# Designing a minibinder against isoaspartyl peptidase/L-asparaginase

The target is an animal isoaspartyl peptidase/L-asparaginase, an enzyme that hydrolyzes asparagine and isoaspartyl peptides.

Target sequence: MGEVKPTILIHGGAWAIPDHLVKDSVGGVKTAAKVGYNVLNKENGTALDAVEAAICSLEDNPAFDAGTGAVLNAAGDVELDAIIMEGKELRAGSIACVQNIKNPVKLARLVMEKTDHVMLVGQGANIFAEEMGVPEVPKTDLVTPEAVKYWEEYSKYKEAVHDLFNNKIKGAQGHDTVGAVAIDRQGNVACATSTGGITGKRVAELGTVLLGRSVRNFDSTDF

Starting binder, 64 residues: MVTVEEESDDGKLIVEIVITDHGYFVLVRDKDDEPPLEIADDDDEDAFDVLLDRFLRLARPRRN

A model of the two together, with the target as the first chain:
């Protein structure tokens, strides 16, 4: 193999963010990049461990719609989606609509590593988390005042004006996924994404996960 | 769109930060791997594709 220098690319979803929150979002993606790269910089650091660590950093950051700080569904609950993939053996794991889990990307990795399934959803994902010893957290640990404000605004518009013609609300929530791709010193590539979806989504609606874009650019079929 | 480059504390890495209406992006690379980032101001939607193309060039040296 030729020499490979580690690299990581982080993206944080963006939509019409108020100016006072832009600094927190920029700080958050910089921190995630540092966390992920520190993993890659270890002698045996892997791309898979790096993207997991970077996405966990974003999930723990209330400024992003993933994990803590995720938006609320129509019922006022947090439902979380995550995907993780690696190119060495072309493995993937994912979860959708899981509740009360601090770091959905870690659970997605357990699906990849511990099951023959590609995706577990809803209550099944929560049962799997218990089986794997992944603790649940109260909903209140994941809910932020900002997420509640957006949810309350959505509910007001839904009651007063049917949102059939309100493209601003839809457009503002279309860019809500966080993601990471990394290459390690062994030349192996991995990627991960995480999201809470859009404000007011139907209960059990699968959030927007950028799997296809990450997989397309992963180019893992060129062994 | 705002593009910022920073060096790591040890001076070995470049942190490329791109802020757009469509997202916030950070690429961390070895200082000597690529020339400075250039993205045209006329299409913010290209920023992610440009950064991903940089990443993919680093991911391909073993095949092409």
């Amino acid at each position: 193999m030729g020499e490979v220098k580690p690299t990581i690319l982080i993206h944080g979803g963006a939509w019409a963010i108020p100016d006072h929150l832009v600094k927190d979002s920029v700080g958050g993606v910089k921190t995630a990049a540092k966390v992920g790269y520190n993993v890659l910089n270890k002698e045996n650091g892997t791309a898979l461990d790096a993207v997991e660590a970077a996405i966990c950093s974003l999930e723990d950051n209330p400024a992003f719609d993933a994990g803590t700080g995720a938006v609320l569904n129509a019922a006022g609950d947090v439902e979380l989606d995550a995907i993780i993939m690696e190119g060495k053996e072309l493995r993937a794991g994912s979860i959708a609509c899981v509740q009360n889990i601090k770091n959905p990307v870690k659970l997605a990795r357990l699906v990849m590593e511990k099951t023959d399934h590609v995706m577990l959803v809803g209550q099944g994902a929560n049962i799997f988390a218990e089986e794997m010893g992944v603790p649940e957290v109260p909903k209140t640990d994941l809910v932020t005042p900002e997420a509640v404000k957006y949810w309350e605004e959505y509910s007001k518009y839904k009651e007063a004006v049917h949102d059939l013609f309100n493209n601003k609300i839809k457009g503002a929530q279309g860019h809500d996924t966080v993601g990471a791709v990394a290459i390690d010193r062994q030349g192996n590539v991995a990627c991960a994404t995480s999201t809470g979806g859009i404000t007011g989504k139907r209960v059990a609606e699968l959030g927007t996960v950028l799997l296809g874009r990450s997989v397309r650019n992963f180019d893992s079929t060129d062994f | 769109m705002v593009t910022v480059e920073e060096e790591s504390d040890d001076g070995k890495l470049i942190v490329e930060i791109v802020i757009t209406d469509h997202g916030y992006f950070v690429l961390v690379r070895d200082k000597d791997d690529e020339p400075p980032l250039e993205i045209a101001d006329d299409d913010d939607e290209d920023a992610f594709d440009v950064l991903l193309d940089r990443f993919l060039r680093l991911a391909r040296p073993r095949r092409n």

The site centers on the target's strand from T7 to G12 and its helix from V22 to N41. The binder's third strand pairs with that target strand, while the binder's helix lies across it and reaches target residues V181 to I183.

Every structure here is computed, and every verdict on binding comes from a predicted interface, with nothing measured. Each design makes replacements in the parent, the best binder so far.

## The strand's end and the binder's helix

Would ordering D30N give me a better binder? Prediction: no, an equivalent one. At the end of the binder's third strand, D30 forms a salt bridge with target K5. Neutral asparagine loses the bridge but still rests against K5, suggesting that this charge is dispensable.

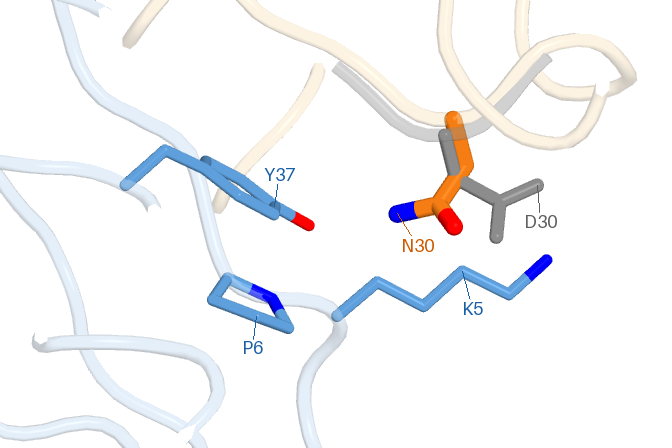
D30N near target K5, P6 and Y37, with the old side chain gray, the new one orange and target residues blue. The close-ups each come from a single predicted structure, whose polar contacts are dashed; the text goes by what most predictions agree on, which may be fewer bonds.

Should L58S count as a downgrade? Prediction: yes, a large one. L58, on the binder's helix, lies against target T7. With small, polar serine, no reliable complex emerges, perhaps because the helix needs nonpolar bulk here.

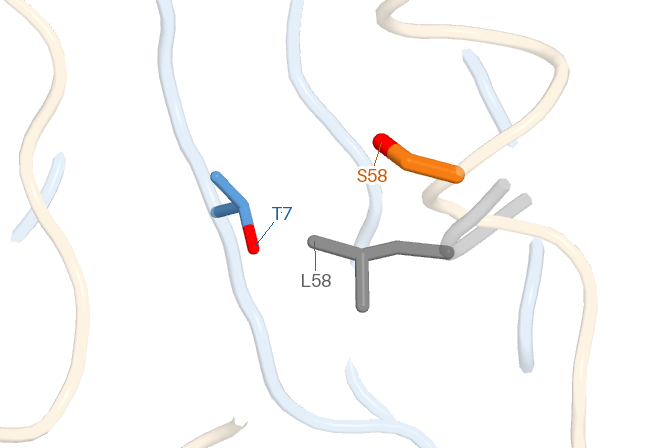
L58S beside target T7.

Does R60D make this a weaker binder? Prediction: not weaker, just equivalent. Neither side chain at this loop position past the binder's helix holds a lasting target contact, which probably explains why reversing the charge matters so little.

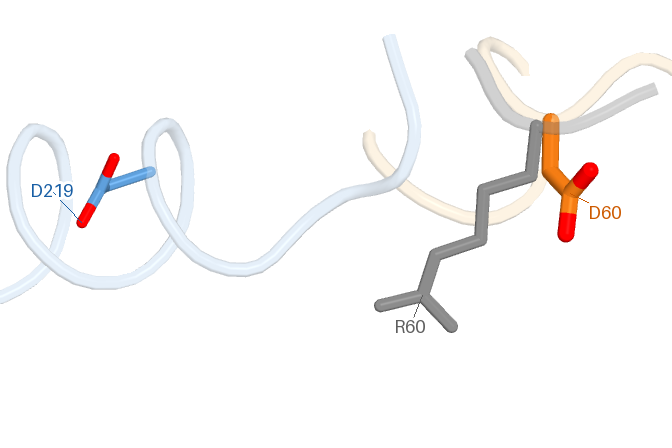
R60D near target D219.

What should V28L/F48Y/L51M/F55D do to binding? Prediction: probably weaken it greatly. Binder V28 pairs with target I8. On the binder's helix, F48 meets target H11 and R213, L51 meets L9, and F55 covers T7, L9 and V181 to I183. The variant has no dependable binding geometry. Burying aspartate in that greasy patch is a plausible cause, but the four replacements cannot be separated.

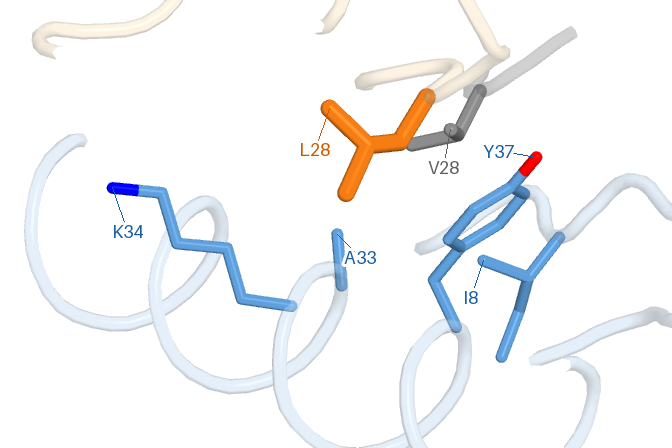
V28L among target I8, A33, K34 and Y37.

## Around the target's helix and the binder's tail

Does I17P outperform the parent? Prediction: no, it falls far short. I17, on the binder's second strand, leans on target K30, whereas the proline variant cannot be placed with confidence. Proline lacks a backbone NH and likely disrupts the binder's sheet.

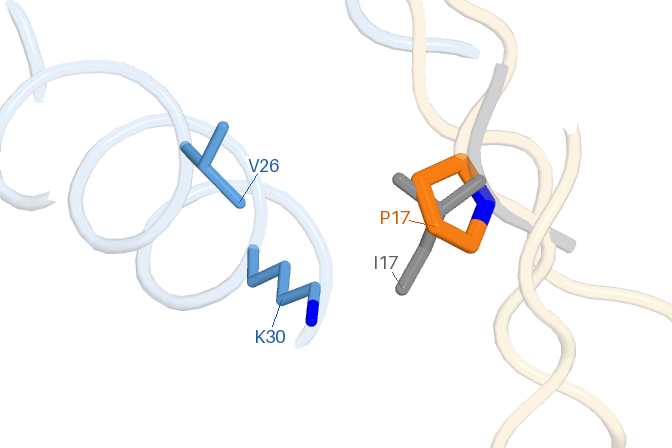
I17P near target V26 and K30.

Would E6L be a better binder to order? Prediction: no, a much worse one. E6, on the binder's first strand, forms a salt bridge with target K30. Leucine cannot do so, and the modelled complex becomes uncertain, suggesting that this charge pair matters.

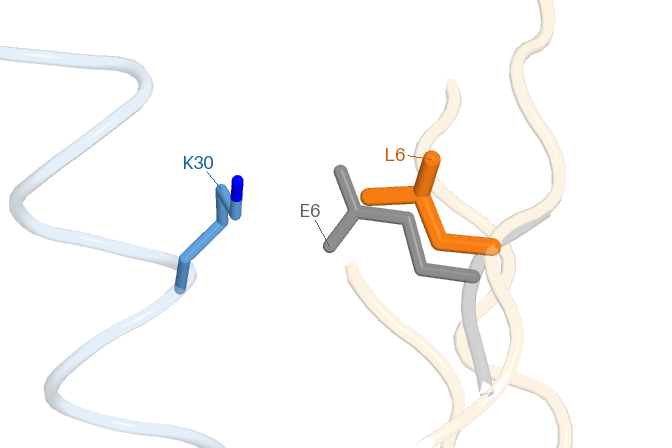
E6L beside target K30.

Is R63L a step down from the parent? Prediction: no, essentially a lateral move. R63, in the binder's tail, touches target D222. Leucine gives up that contact, which seems to contribute little.

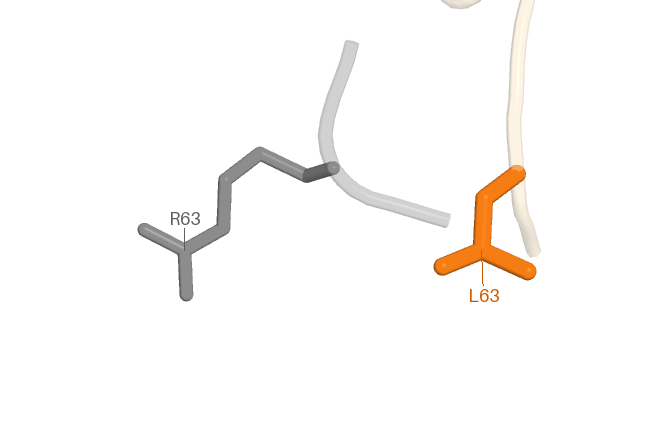
R63L, with the old binder laid onto the new pose and no target residue close enough to draw.

## Along the paired strands

Does Y24I weaken binding? Prediction: not weaker; stronger, in fact. On the binder's third strand, both residues make a backbone hydrogen bond with target G12 and nestle against target I17, S25, V26 and V29. The unchanged contacts do not explain the gain, though isoleucine favors strands and may fit this largely nonpolar pocket better. Y24I joins the parent.

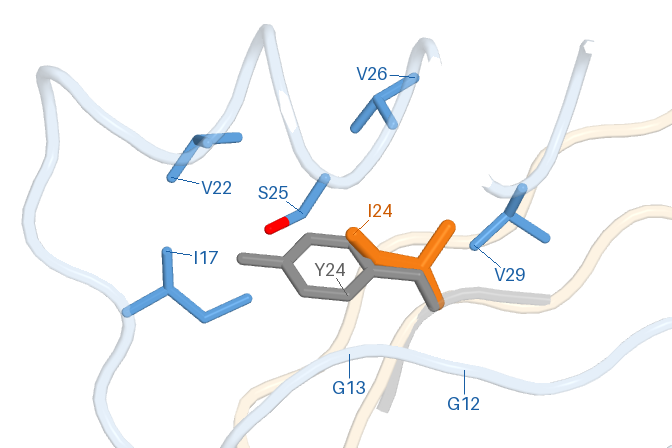
Y24I among target G12, I17, S25, V26 and V29.

What can we expect from V26F? Prediction: probably much weaker binding. Binder V26 pairs with target I10 and tucks its side chain against target V29, K30 and A33. Phenylalanine leaves no trustworthy complex, presumably because its ring is too large for the space.

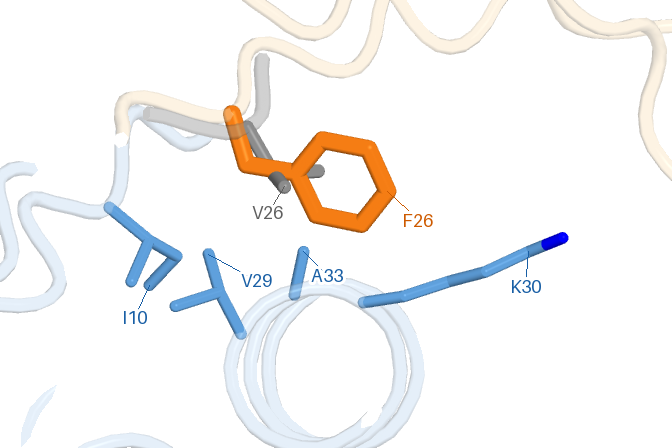
V26F among target I10, V29, K30 and A33.

Does R29Y/F48R/R62S bind better than the parent? Prediction: yes, it outperforms it. On the binder's third strand, Y29 brushes target P6 and T7, where arginine had no lasting contact. In the tail, S62 drops a faint touch on target G2. R48 trades packing against target R213 for a like charge beside it, and binder D49 loses its salt bridge to R213, while binder H22 gains a backbone hydrogen bond to target H11. These mixed changes single out no cause, and all three replacements carry forward.

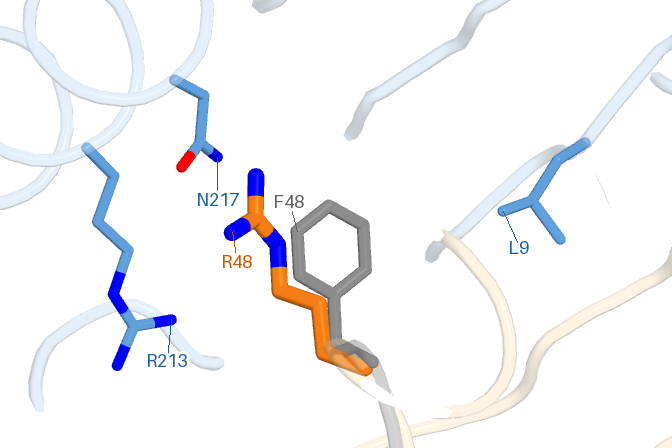
F48R near target L9, R213 and N217.

Would ordering V28I get me a better binder? Prediction: no, a comparable one. Isoleucine keeps valine's backbone pairing with target I8 and its packing on I8 and Y37, and also reaches A33 and K34. There appears to be room for the extra carbon but little reward, so the parent stays.

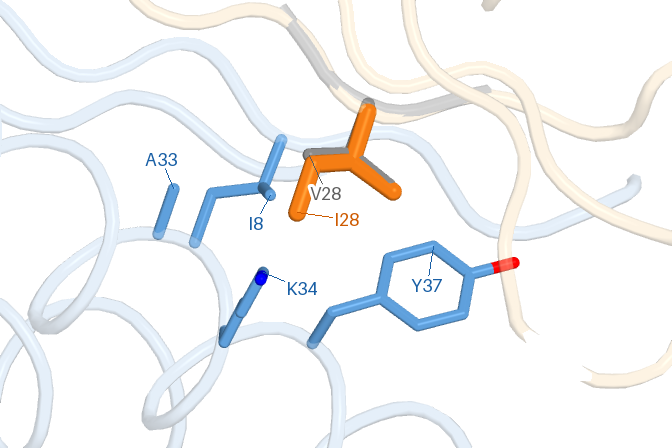
V28I among target I8, A33, K34 and Y37.

Should we consider L27S a downgrade? Prediction: yes, a downgrade. L27, on the binder's third strand, presses against target L9, while serine only grazes I8 and L9. Despite small contact gains nearby, losing that hydrophobic cover is the likely cost.

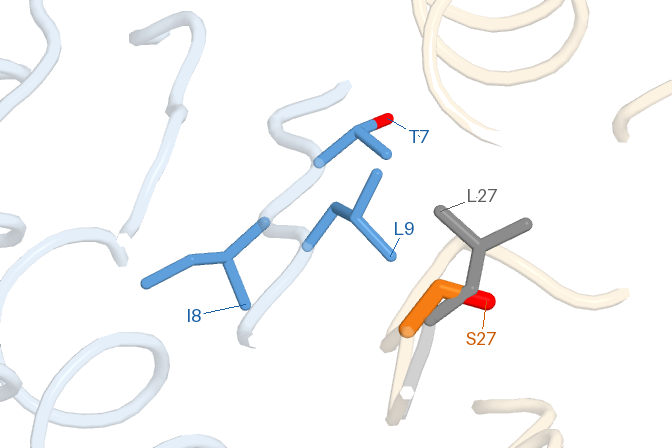
L27S beside target T7, I8 and L9.

Is D30P a weaker binder? Prediction: no, a stronger one. Proline gives up the salt bridge with target K5 but packs against both K5 and P6. Binder Y29 also settles onto target T7, as binder L58 loses that contact. Since asparagine brought no gain, proline's ring probably helps by fitting or stiffening the strand's end. D30P enters the parent.

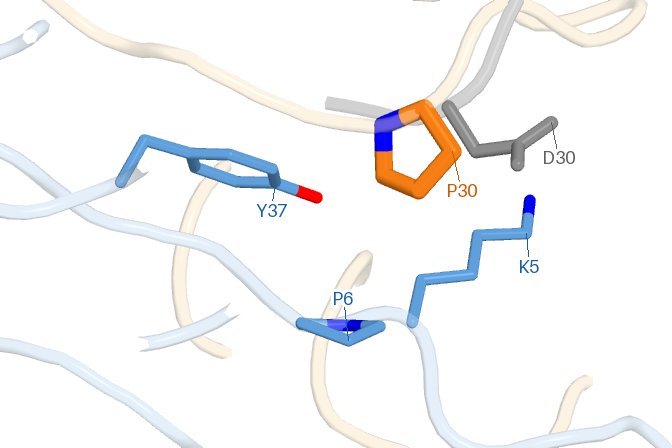
D30P near target K5, P6 and Y37.

## The loops and both faces of the sheet

What would H22F/V28I/D42V/L56K do to binding? Prediction: probably strengthen it. In the loop before the binder's third strand, F22 keeps histidine's backbone bond to target H11 and adds packing on target A172 and H175. I28 again reaches target A33 and K34. Loop position 42 stays clear of the target, and K56, on the binder's helix, newly skims target D222. V28I alone was neutral earlier, so F22 is a tempting but unproven explanation. All four are kept.

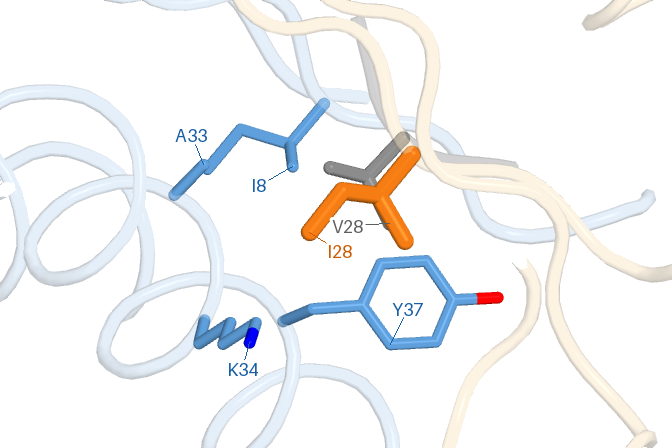
V28I, one of four replacements, among target I8, A33, K34 and Y37.

Does I17T/F22Q/L52T/L58V outperform the parent? Prediction: no, they perform alike. Binder T17 still meets target K30, while Q22 keeps the bond to target H11 but loses A172 and H175. On the binder's helix, T52, like leucine, only grazes the target, and V58 loosens the contact with target T7. New contacts from binder A59 and R60 to target K5 and V4 may compensate. The parent is unchanged.

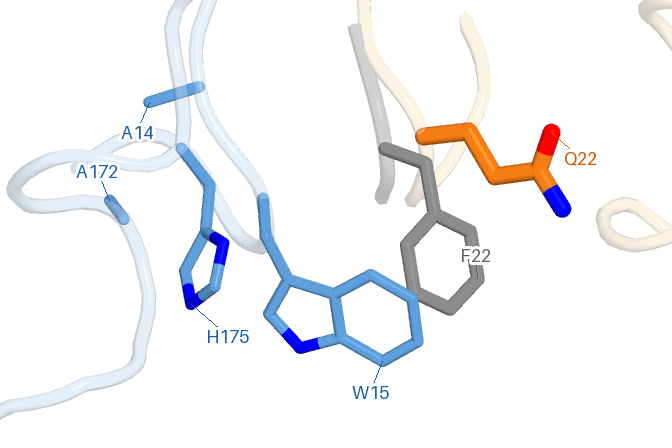
F22Q near target A14, W15, A172 and H175.

Would I get a better binder by ordering L27Q/L58K/N64G? Prediction: no, a far worse one. Binder Q27 still lies against target L9, but K58 leaves target T7 and merely grazes I183. Terminal G64 loses a light touch on target G2, and binder P30 slips off target P6. Polar residues at 27 and 58 are the likely trouble, echoing both serine designs, though no replacement is isolated here.

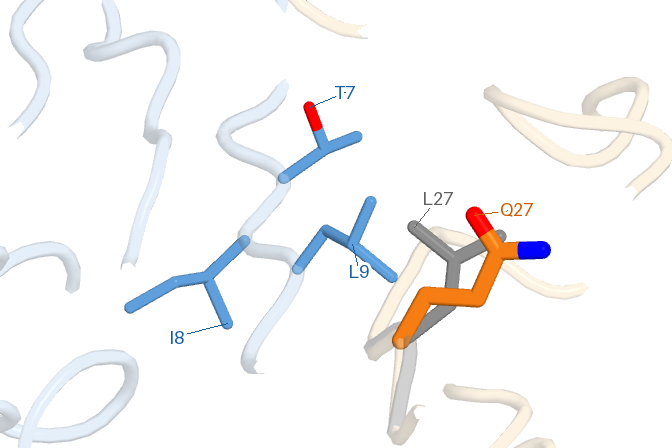
L27Q beside target T7, I8 and L9.

## What this target wants

The best design carries H22F/Y24I/V28I/R29Y/D30P/D42V/F48R/L56K/R62S. It is predicted to bind far better than the start, with a confidently modelled interface.

Final binder: MVTVEEESDDGKLIVEIVITDFGIFVLIYPKDDEPPLEIADVDDEDARDVLLDRFKRLARPSRN

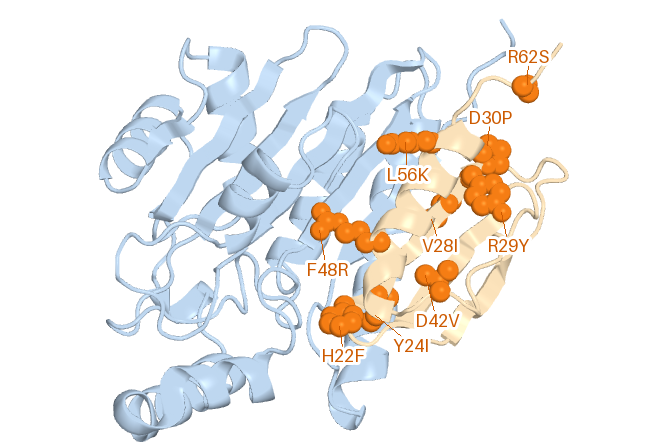
The final complex, with the target pale blue, the binder pale orange and side chains that differ from the start as orange spheres.

The predictions favor a binder strand whose positions 24, 26 and 28 pair with target G12, I10 and I8 and point compact, branched side chains at the target's helix: isoleucine at 24, valine at 26 and either at 28. They also favor leucine at 27 over target L9, proline at 30 against K5 and P6, and glutamate at 6 opposite K30.

On the binder's helix, the better-predicted designs retain F55 in the hydrophobic patch and a nonpolar residue at 58. Binder positions 60 and 63 look permissive, and phenylalanine at 22 appears optional. The predictions argue against proline at 17, a bulky ring at 26, leucine at 6, polar residues at 27 or 58 and, less directly, a charge at 55.